Scientist: The target is a UPF0033 domain-containing protein from Acetobacter: MLDITGEKCPMTFVRTRLALDALAPGGHLQVRLKAGETYTNVTRSVRQLGHQVLDEHSEAEDVVVLRIQKAGG

The starting antibody Fv, with VH and VL each numbered sequentially, is: VH: EVQLVESGGGLVQPGGSLRLSCAASGFTISEYAIHWVRQSPGKGLEWVARIDPETGYTRYADSVKGRFTISADTSKNTAYLQMNSLRAEDTAIYYCSRGSSYSYNYLDYWGQGTLVTVSS VL: DIQMTQSPILLSASVGDRVTITCRASQDIDDKLAWYQQRTNGSPRLLIYSASTLQSGVPSRFSGSRSGTDFTLTISSLQPEDEADYYCQQYFLGFFTFGAGTKVEIK

Predicted starting complex, target first:
Amino acid sequence: MLDITGEKCPMTFVRTRLALDALAPGGHLQVRLKAGETYTNVTRSVRQLGHQVLDEHSEAEDVVVLRIQKAGG
Amino acid sequence: EVQLVESGGGLVQPGGSLRLSCAASGFTISEYAIHWVRQSPGKGLEWVARIDPETGYTRYADSVKGRFTISADTSKNTAYLQMNSLRAEDTAIYYCSRGSSYSYNYLDYWGQGTLVTVSS
Amino acid sequence: DIQMTQSPILLSASVGDRVTITCRASQDIDDKLAWYQQRTNGSPRLLIYSASTLQSGVPSRFSGSRSGTDFTLTISSLQPEDEADYYCQQYFLGFFTFGAGTKVEIK
Repeated sequence: MLDITGEKCPMTFVRTRLALDALAPGGHLQVRLKAGETYTNVTRSVRQLGHQVLDEHSEAEDVVVLRIQKAGG
Repeated sequence: EVQLVESGGGLVQPGGSLRLSCAASGFTISEYAIHWVRQSPGKGLEWVARIDPETGYTRYADSVKGRFTISADTSKNTAYLQMNSLRAEDTAIYYCSRGSSYSYNYLDYWGQGTLVTVSS
Repeated sequence: DIQMTQSPILLSASVGDRVTITCRASQDIDDKLAWYQQRTNGSPRLLIYSASTLQSGVPSRFSGSRSGTDFTLTISSLQPEDEADYYCQQYFLGFFTFGAGTKVEIK
């Protein structure tokens, strides 16, 4: 699990992209991030790269966990 | 072709137990999220439970948490819903359904449903 | 809890009519909305996901749209086989809520 709840733009999507780049195609990444702007920017960025957000859920009032599948699987 | 076939519904008294089965064909059950959704005249469609692909992690609606258990047996390509401490408000048609290839959370195939009636 | 308010409850229309069904979410749900059709004695069938994406095999007369928290299912030219109940479903952030349904009848 990648935890970026302590990060701010641009490091939120930079760290997420680096983690996804290290995966084999079809691999899964779990990301723990702040709700609001970070959630919106990260989900948009991963979709623009062609990846799938398979699941998302609230862990706490302002914390979301995503499951992202790297494209090509 | 993808199919889901529910079975095990019936009449049961309050406080009783029942186990529903969902036999899958045309796909491997452990590769997709599997859901139970129920439908009643009073409450319409209501999500009940999900089992996640690969990991088998389970999630439940608050109304059934602690009483119902979703599970899957990959060797039989079958999912189950164990229902304990049944109440009158659990009376419904229970559907088994499959999450899509793109998201665990919207349901691209549904079974025919099995009726559960909880009555004295 | 995220509530989905679906309207109308009952809609009567003629073959060839444009039909519009609405779901309103009680809070922002992004585009995490699906539409289902259920014919009499049938099971639900997925029509639309991600608010506006048509499921494979669904006729092109069905479309979905979003304006903020208002979501719309449109049937551009109603056909006899479209007589059914229609449900929206939100799936935002691990919560799953269905609208109460809209019955579409042919006059």

All structures and binding outcomes here are computed, and none is measured.

Does binding rise after VH Y102R?

Colleague: No, it is predicted to fall sharply. Tyr102, in CDR-H3, rests against target Gln52, whereas the arginine candidate has no reliable pose. A positive charge may be unwelcome near target Arg67.

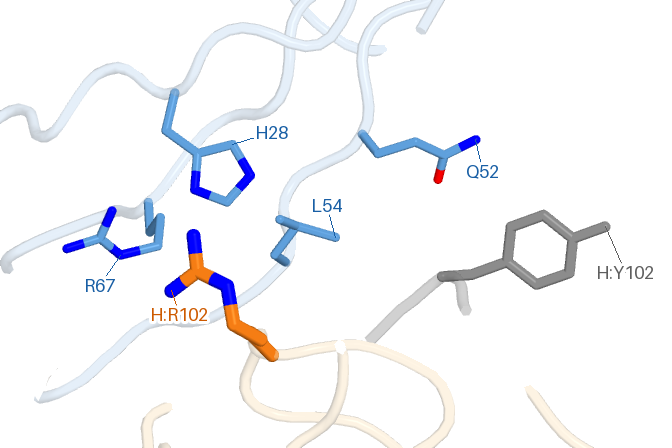
VH Y102R overlaid on the earlier pose near target His28, Gln52, Leu54 and Arg67, with the old side chain gray, the new one orange and the target blue. Each close-up shows one of several predicted models, with close polar atoms joined by dashes; a bond that most other predictions lack is treated as absent in the text.

Scientist: What would you expect from VH Y102S?

Colleague: Probably no real change in binding. Serine gives up the packing on target Gln52 and only grazes Gln52, Val53 and Leu54. The ring therefore seems dispensable, though the starting design remains the incumbent.

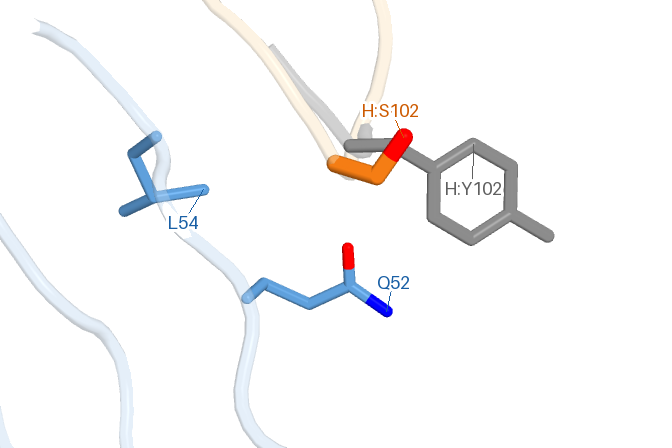
VH Y102S with target Gln52 and Leu54.

Scientist: What consequence does VH R50H have?

Colleague: Predicted binding becomes much weaker. Arg50, in CDR-H2, forms a salt bridge with target Asp55, and with histidine the complex cannot be placed with confidence. Shorter and mostly neutral, histidine is probably a poor partner for that carboxylate.

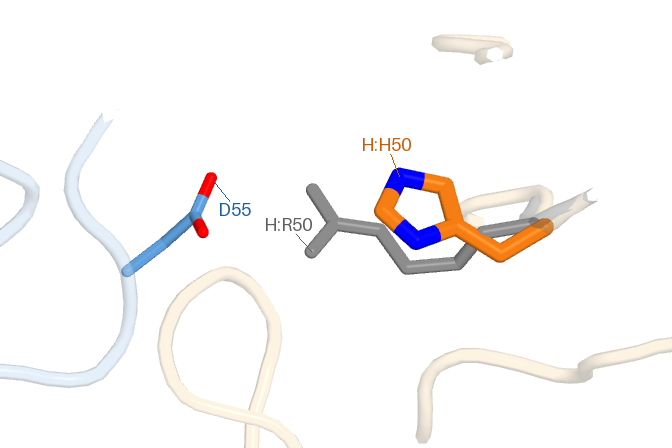
VH R50H overlaid on the earlier pose, with target Asp55.

Scientist: How does VL D30E affect the bound state?

Colleague: The modelled complex is greatly destabilised. Asp30, in CDR-L1, only brushes target Tyr39 and Arg47, yet glutamate leaves the pose uncertain despite keeping the charge. Such faint contacts do not explain the loss.

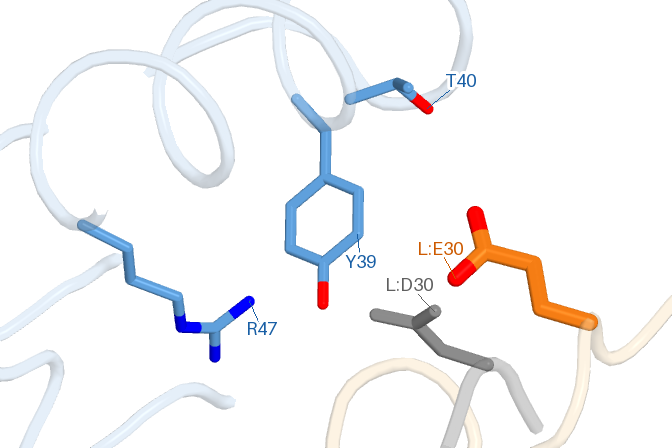
VL D30E with target Tyr39, Thr40 and Arg47.

Scientist: Would you expect VH Y104N to help the binder engage?

Colleague: No, it should hinder engagement severely. Tyr104, in CDR-H3, lies against target Leu54, Asp55 and Arg67 and makes a backbone-to-backbone hydrogen bond with Leu54. Asparagine yields no dependable pose. It has the same backbone groups, so the ring's broad packing probably holds this segment against the target's strand.

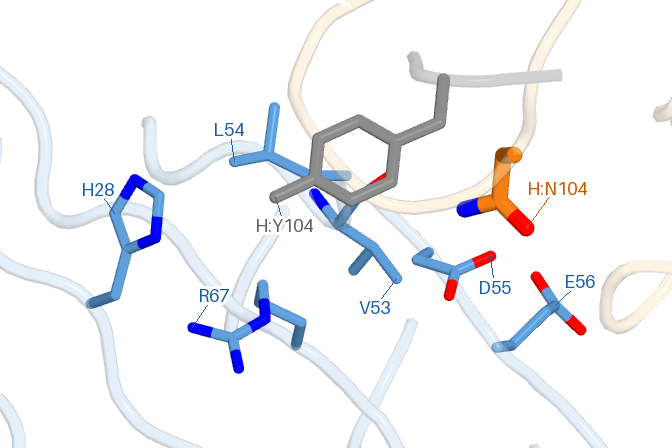
VH Y104N overlaid on the earlier pose, with target Leu54, Asp55, Arg67 and their neighbours.

Scientist: Does binding rise with VH S101D?

Colleague: No, the prediction is a steep fall. Ser101, in CDR-H3, makes only glancing contact with target Leu54, and with aspartate no convincing pose emerges. The contacts offer no clear cause.

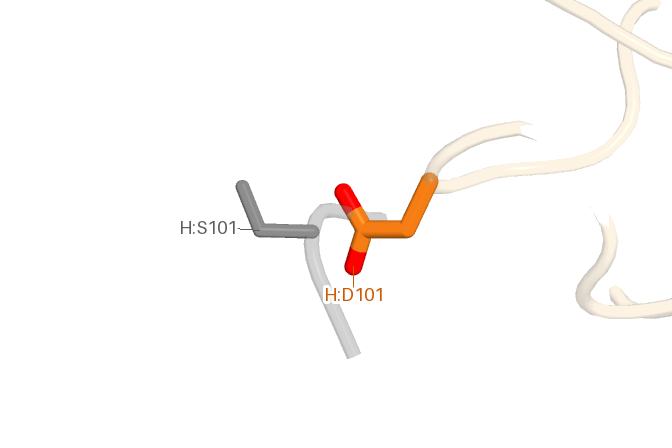
VH S101D, with no target residue close enough to draw.

Scientist: What might VL D30S do to binding strength?

Colleague: Probably weaken it greatly. The light touch of Asp30 on target Tyr39 and Arg47 gives way to an uncertain pose. Since both a longer acid and a small neutral residue fare badly, aspartate's particular length and charge may help shape the loop.

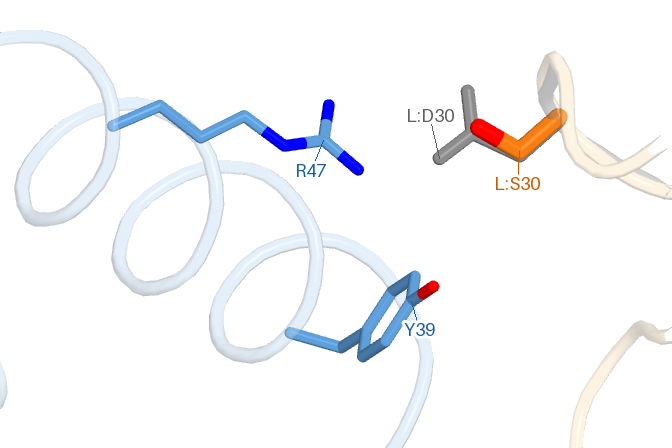
VL D30S overlaid on the earlier pose, with target Tyr39 and Arg47.

Scientist: What follows from VL K32R?

Colleague: Predicted binding becomes stronger, making this candidate the incumbent. Lys32, in CDR-L1, merely sits near the like charge of target Arg47. Arginine keeps that neighbour but also hydrogen-bonds to target Tyr39, packs against target Glu56 and forms a salt bridge with it. Its broad guanidinium group seems able to serve a helix residue and a strand residue at once.

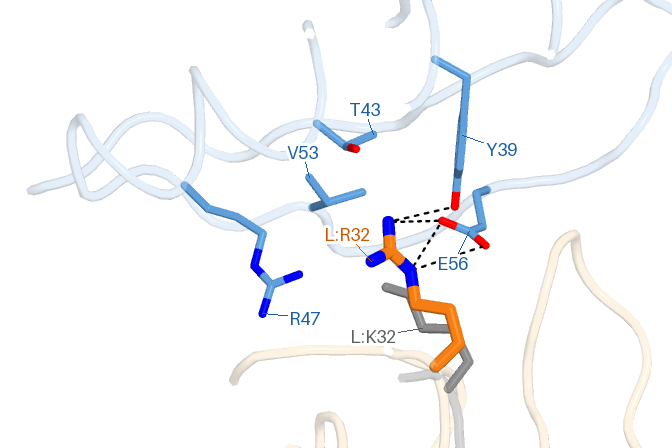
VL K32R with target Tyr39, Glu56, Arg47 and their neighbours.

Scientist: How would you characterise the impact of VL F92D on that incumbent?

Colleague: The computed bound state is badly destabilised. Phe92, in CDR-L3, packs against target Tyr39, while the aspartate candidate has no trustworthy pose. The swap removes an aromatic partner and may also put a negative charge too near target Glu56.

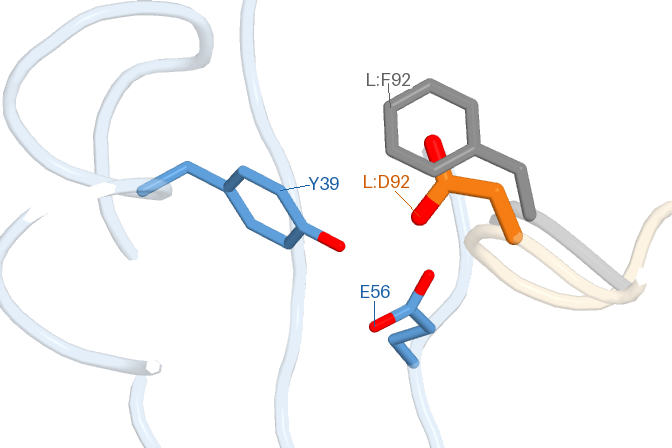
VL F92D overlaid on the earlier pose, with target Tyr39 and Glu56.

Scientist: Should VH S101E help engagement?

Colleague: Yes, it is predicted to help, and it joins VL K32R in the incumbent. Serine and glutamate alike only skim target Leu54 and Gln69, so the contacts do not account for the gain. Aspartate fared badly here, so charge alone is an unlikely explanation, although that candidate also lacked VL Arg32.

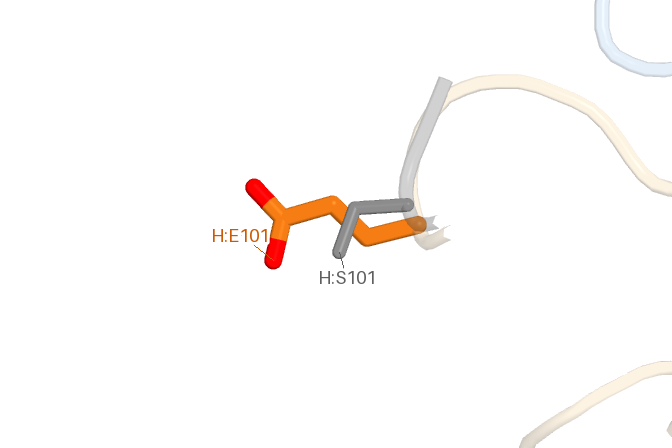
VH S101E, with no target residue near enough to show.

Scientist: Does binding rise after VL L93H?

Colleague: No, predicted binding stays about flat, and the incumbent keeps leucine. Leu93, in CDR-L3, packs on target Tyr39, Glu56 and Val64, with backbone hydrogen bonds to Glu56 and Ser58. Histidine keeps all this except the packing on Glu56, where it adds a hydrogen bond. VL Asp30 also settles against target Tyr39, and VL Phe95 against target Ser58, without a net benefit.

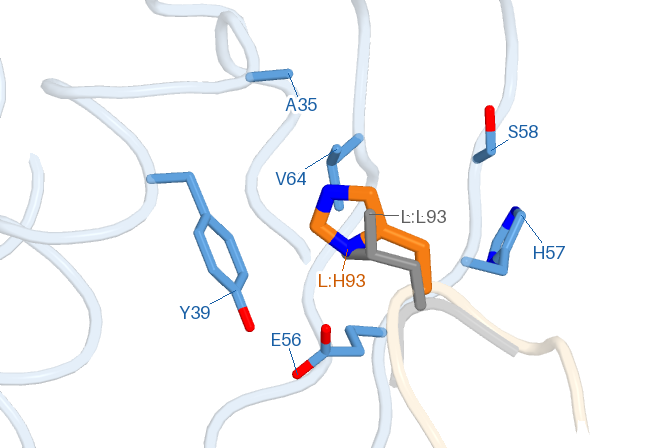
VL L93H with target Tyr39, Glu56, Ser58, Val64 and their neighbours.

Scientist: What would you expect from the reverse swap VL R32K, with VH Glu101 in place?

Colleague: Probably much weaker binding. Lysine manages a salt bridge with target Glu56 and remains near target Arg47, but loses the hydrogen bond to target Tyr39 and the packing on Glu56. The backbone hydrogen bond from VL Leu93 to Glu56 goes too. Arginine's shape and extra hydrogen-bond donors appear to matter beyond its charge.

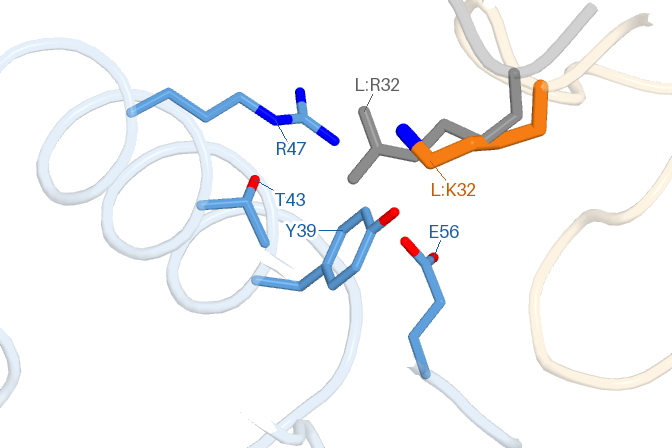
VL R32K with target Tyr39, Thr43, Arg47 and Glu56.

Scientist: What consequence does VH R50Y have?

Colleague: Binding becomes far weaker in the prediction. In place of the salt bridge from Arg50 to target Asp55, there is no settled pose. Tyrosine, like histidine, offers a ring and a possible hydrogen bond, but this site seems to need a long, positive side chain.

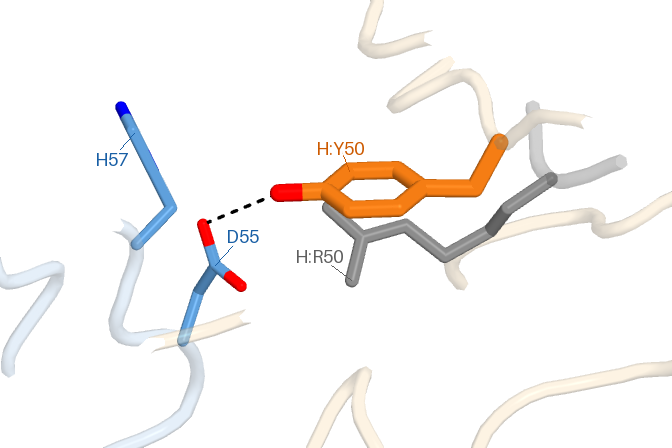
VH R50Y with target Asp55 and His57.

Scientist: How does VL L93A affect the bound state?

Colleague: It is strongly destabilised in the model. Alanine keeps the backbone pairing with target Ser58 but loses the packing on target Tyr39, Glu56 and Val64, along with the backbone hydrogen bond to Glu56. As histidine is tolerated, the position probably needs enough bulk to fill this space.

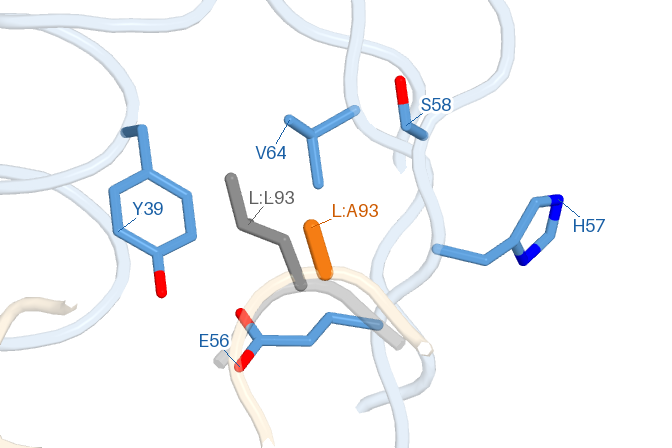
VL L93A with target Tyr39, Glu56, His57, Ser58 and Val64.

Scientist: Would VH Y102P help the binder engage?

Colleague: No, it is expected to hinder engagement greatly. Proline trades the tyrosine's contact with target Gln52 for packing on target Leu54 and a backbone hydrogen bond to target Arg67. The pose shifts, and VH Asp52 moves away from the like charge of target Asp55, but VH Tyr104 loses both its packing and its backbone bond with Leu54. Serine is tolerated here, so proline's constrained backbone is the likely trouble.

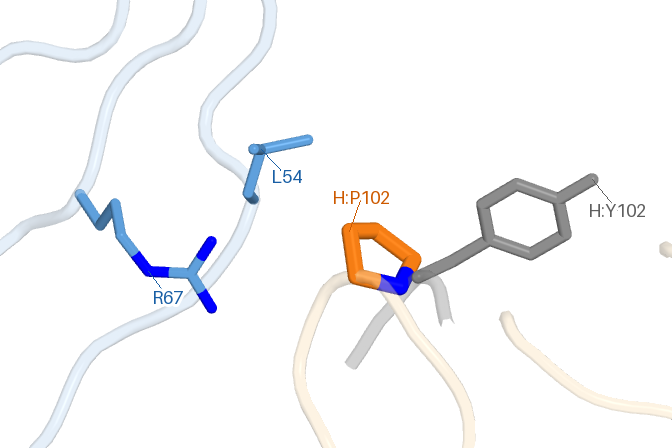
VH Y102P with target Leu54 and Arg67, the old binder overlaid on the new pose.

Scientist: Does binding rise with VL D31G?

Colleague: No, it is predicted to drop a long way. Asp31, in CDR-L1, forms a salt bridge with Arg47 on the target's helix, whereas glycine makes no lasting contact. Losing the acid may also leave the repulsion between VL Arg32 and target Arg47 less well offset.

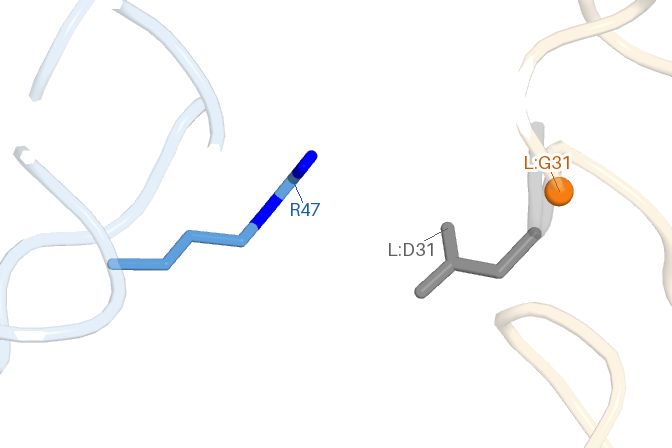
VL D31G with target Arg47.

Scientist: And what would you expect from VL D31N?

Colleague: Again, probably much weaker binding. Asparagine is close to aspartate in size, yet the salt bridge to target Arg47 disappears and no stable contact replaces it. Together with glycine, this points to the negative charge as the requirement.

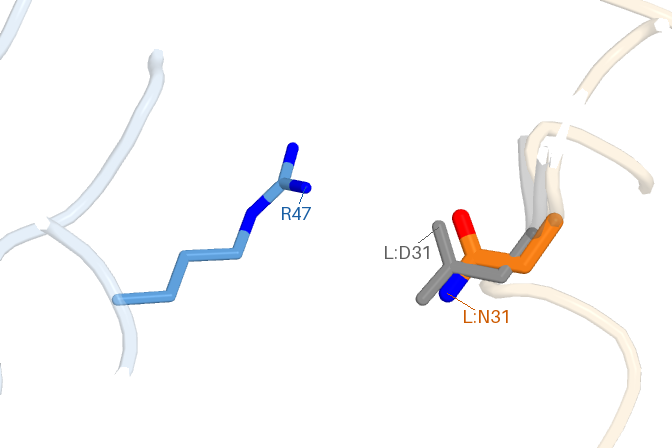
VL D31N with target Arg47.

Scientist: Which design is best overall?

Colleague: The incumbent with VL K32R and VH S101E, which has a confidently modelled interface and is predicted to bind far better than the start: VH: EVQLVESGGGLVQPGGSLRLSCAASGFTISEYAIHWVRQSPGKGLEWVARIDPETGYTRYADSVKGRFTISADTSKNTAYLQMNSLRAEDTAIYYCSRGSEYSYNYLDYWGQGTLVTVSS VL: DIQMTQSPILLSASVGDRVTITCRASQDIDDRLAWYQQRTNGSPRLLIYSASTLQSGVPSRFSGSRSGTDFTLTISSLQPEDEADYYCQQYFLGFFTFGAGTKVEIK

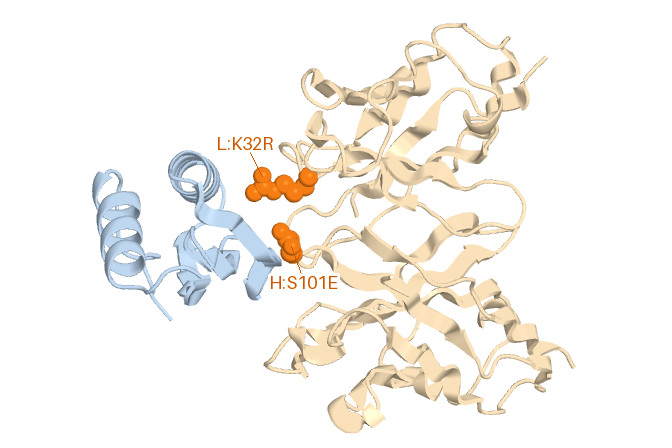
The whole final complex, with the target pale blue, the binder pale orange and the side chains changed from the start as orange spheres.

Scientist: What does this target want from a binder?

Colleague: The predictions favour charge pairing at three sites. Target Asp55 takes arginine at VH 50, supported by VH Arg59 and Asn105, though those two are untested. Target Arg47 takes aspartate at VL 31. Target Glu56 takes arginine at VL 32, which also reaches target Tyr39.

They also favour backbone hydrogen bonds to the target's strand, from VH Tyr104 to Leu54, VL Gly94 to Glu56 and VL Leu93 to Ser58. Packing supports these, with aromatic rings at VH 104 and VL 92 and leucine or histidine at VL 93. Glutamate at VH 101 and aspartate at VL 30 are preferred for reasons the contacts leave open.

The swaps they disfavour neutralise the salt bridges at VH 50 or VL 31, shrink the packing residues, or put arginine or proline at VH 102, where tyrosine or serine will do. Even a swap that preserves charge can be costly when it changes reach or shape.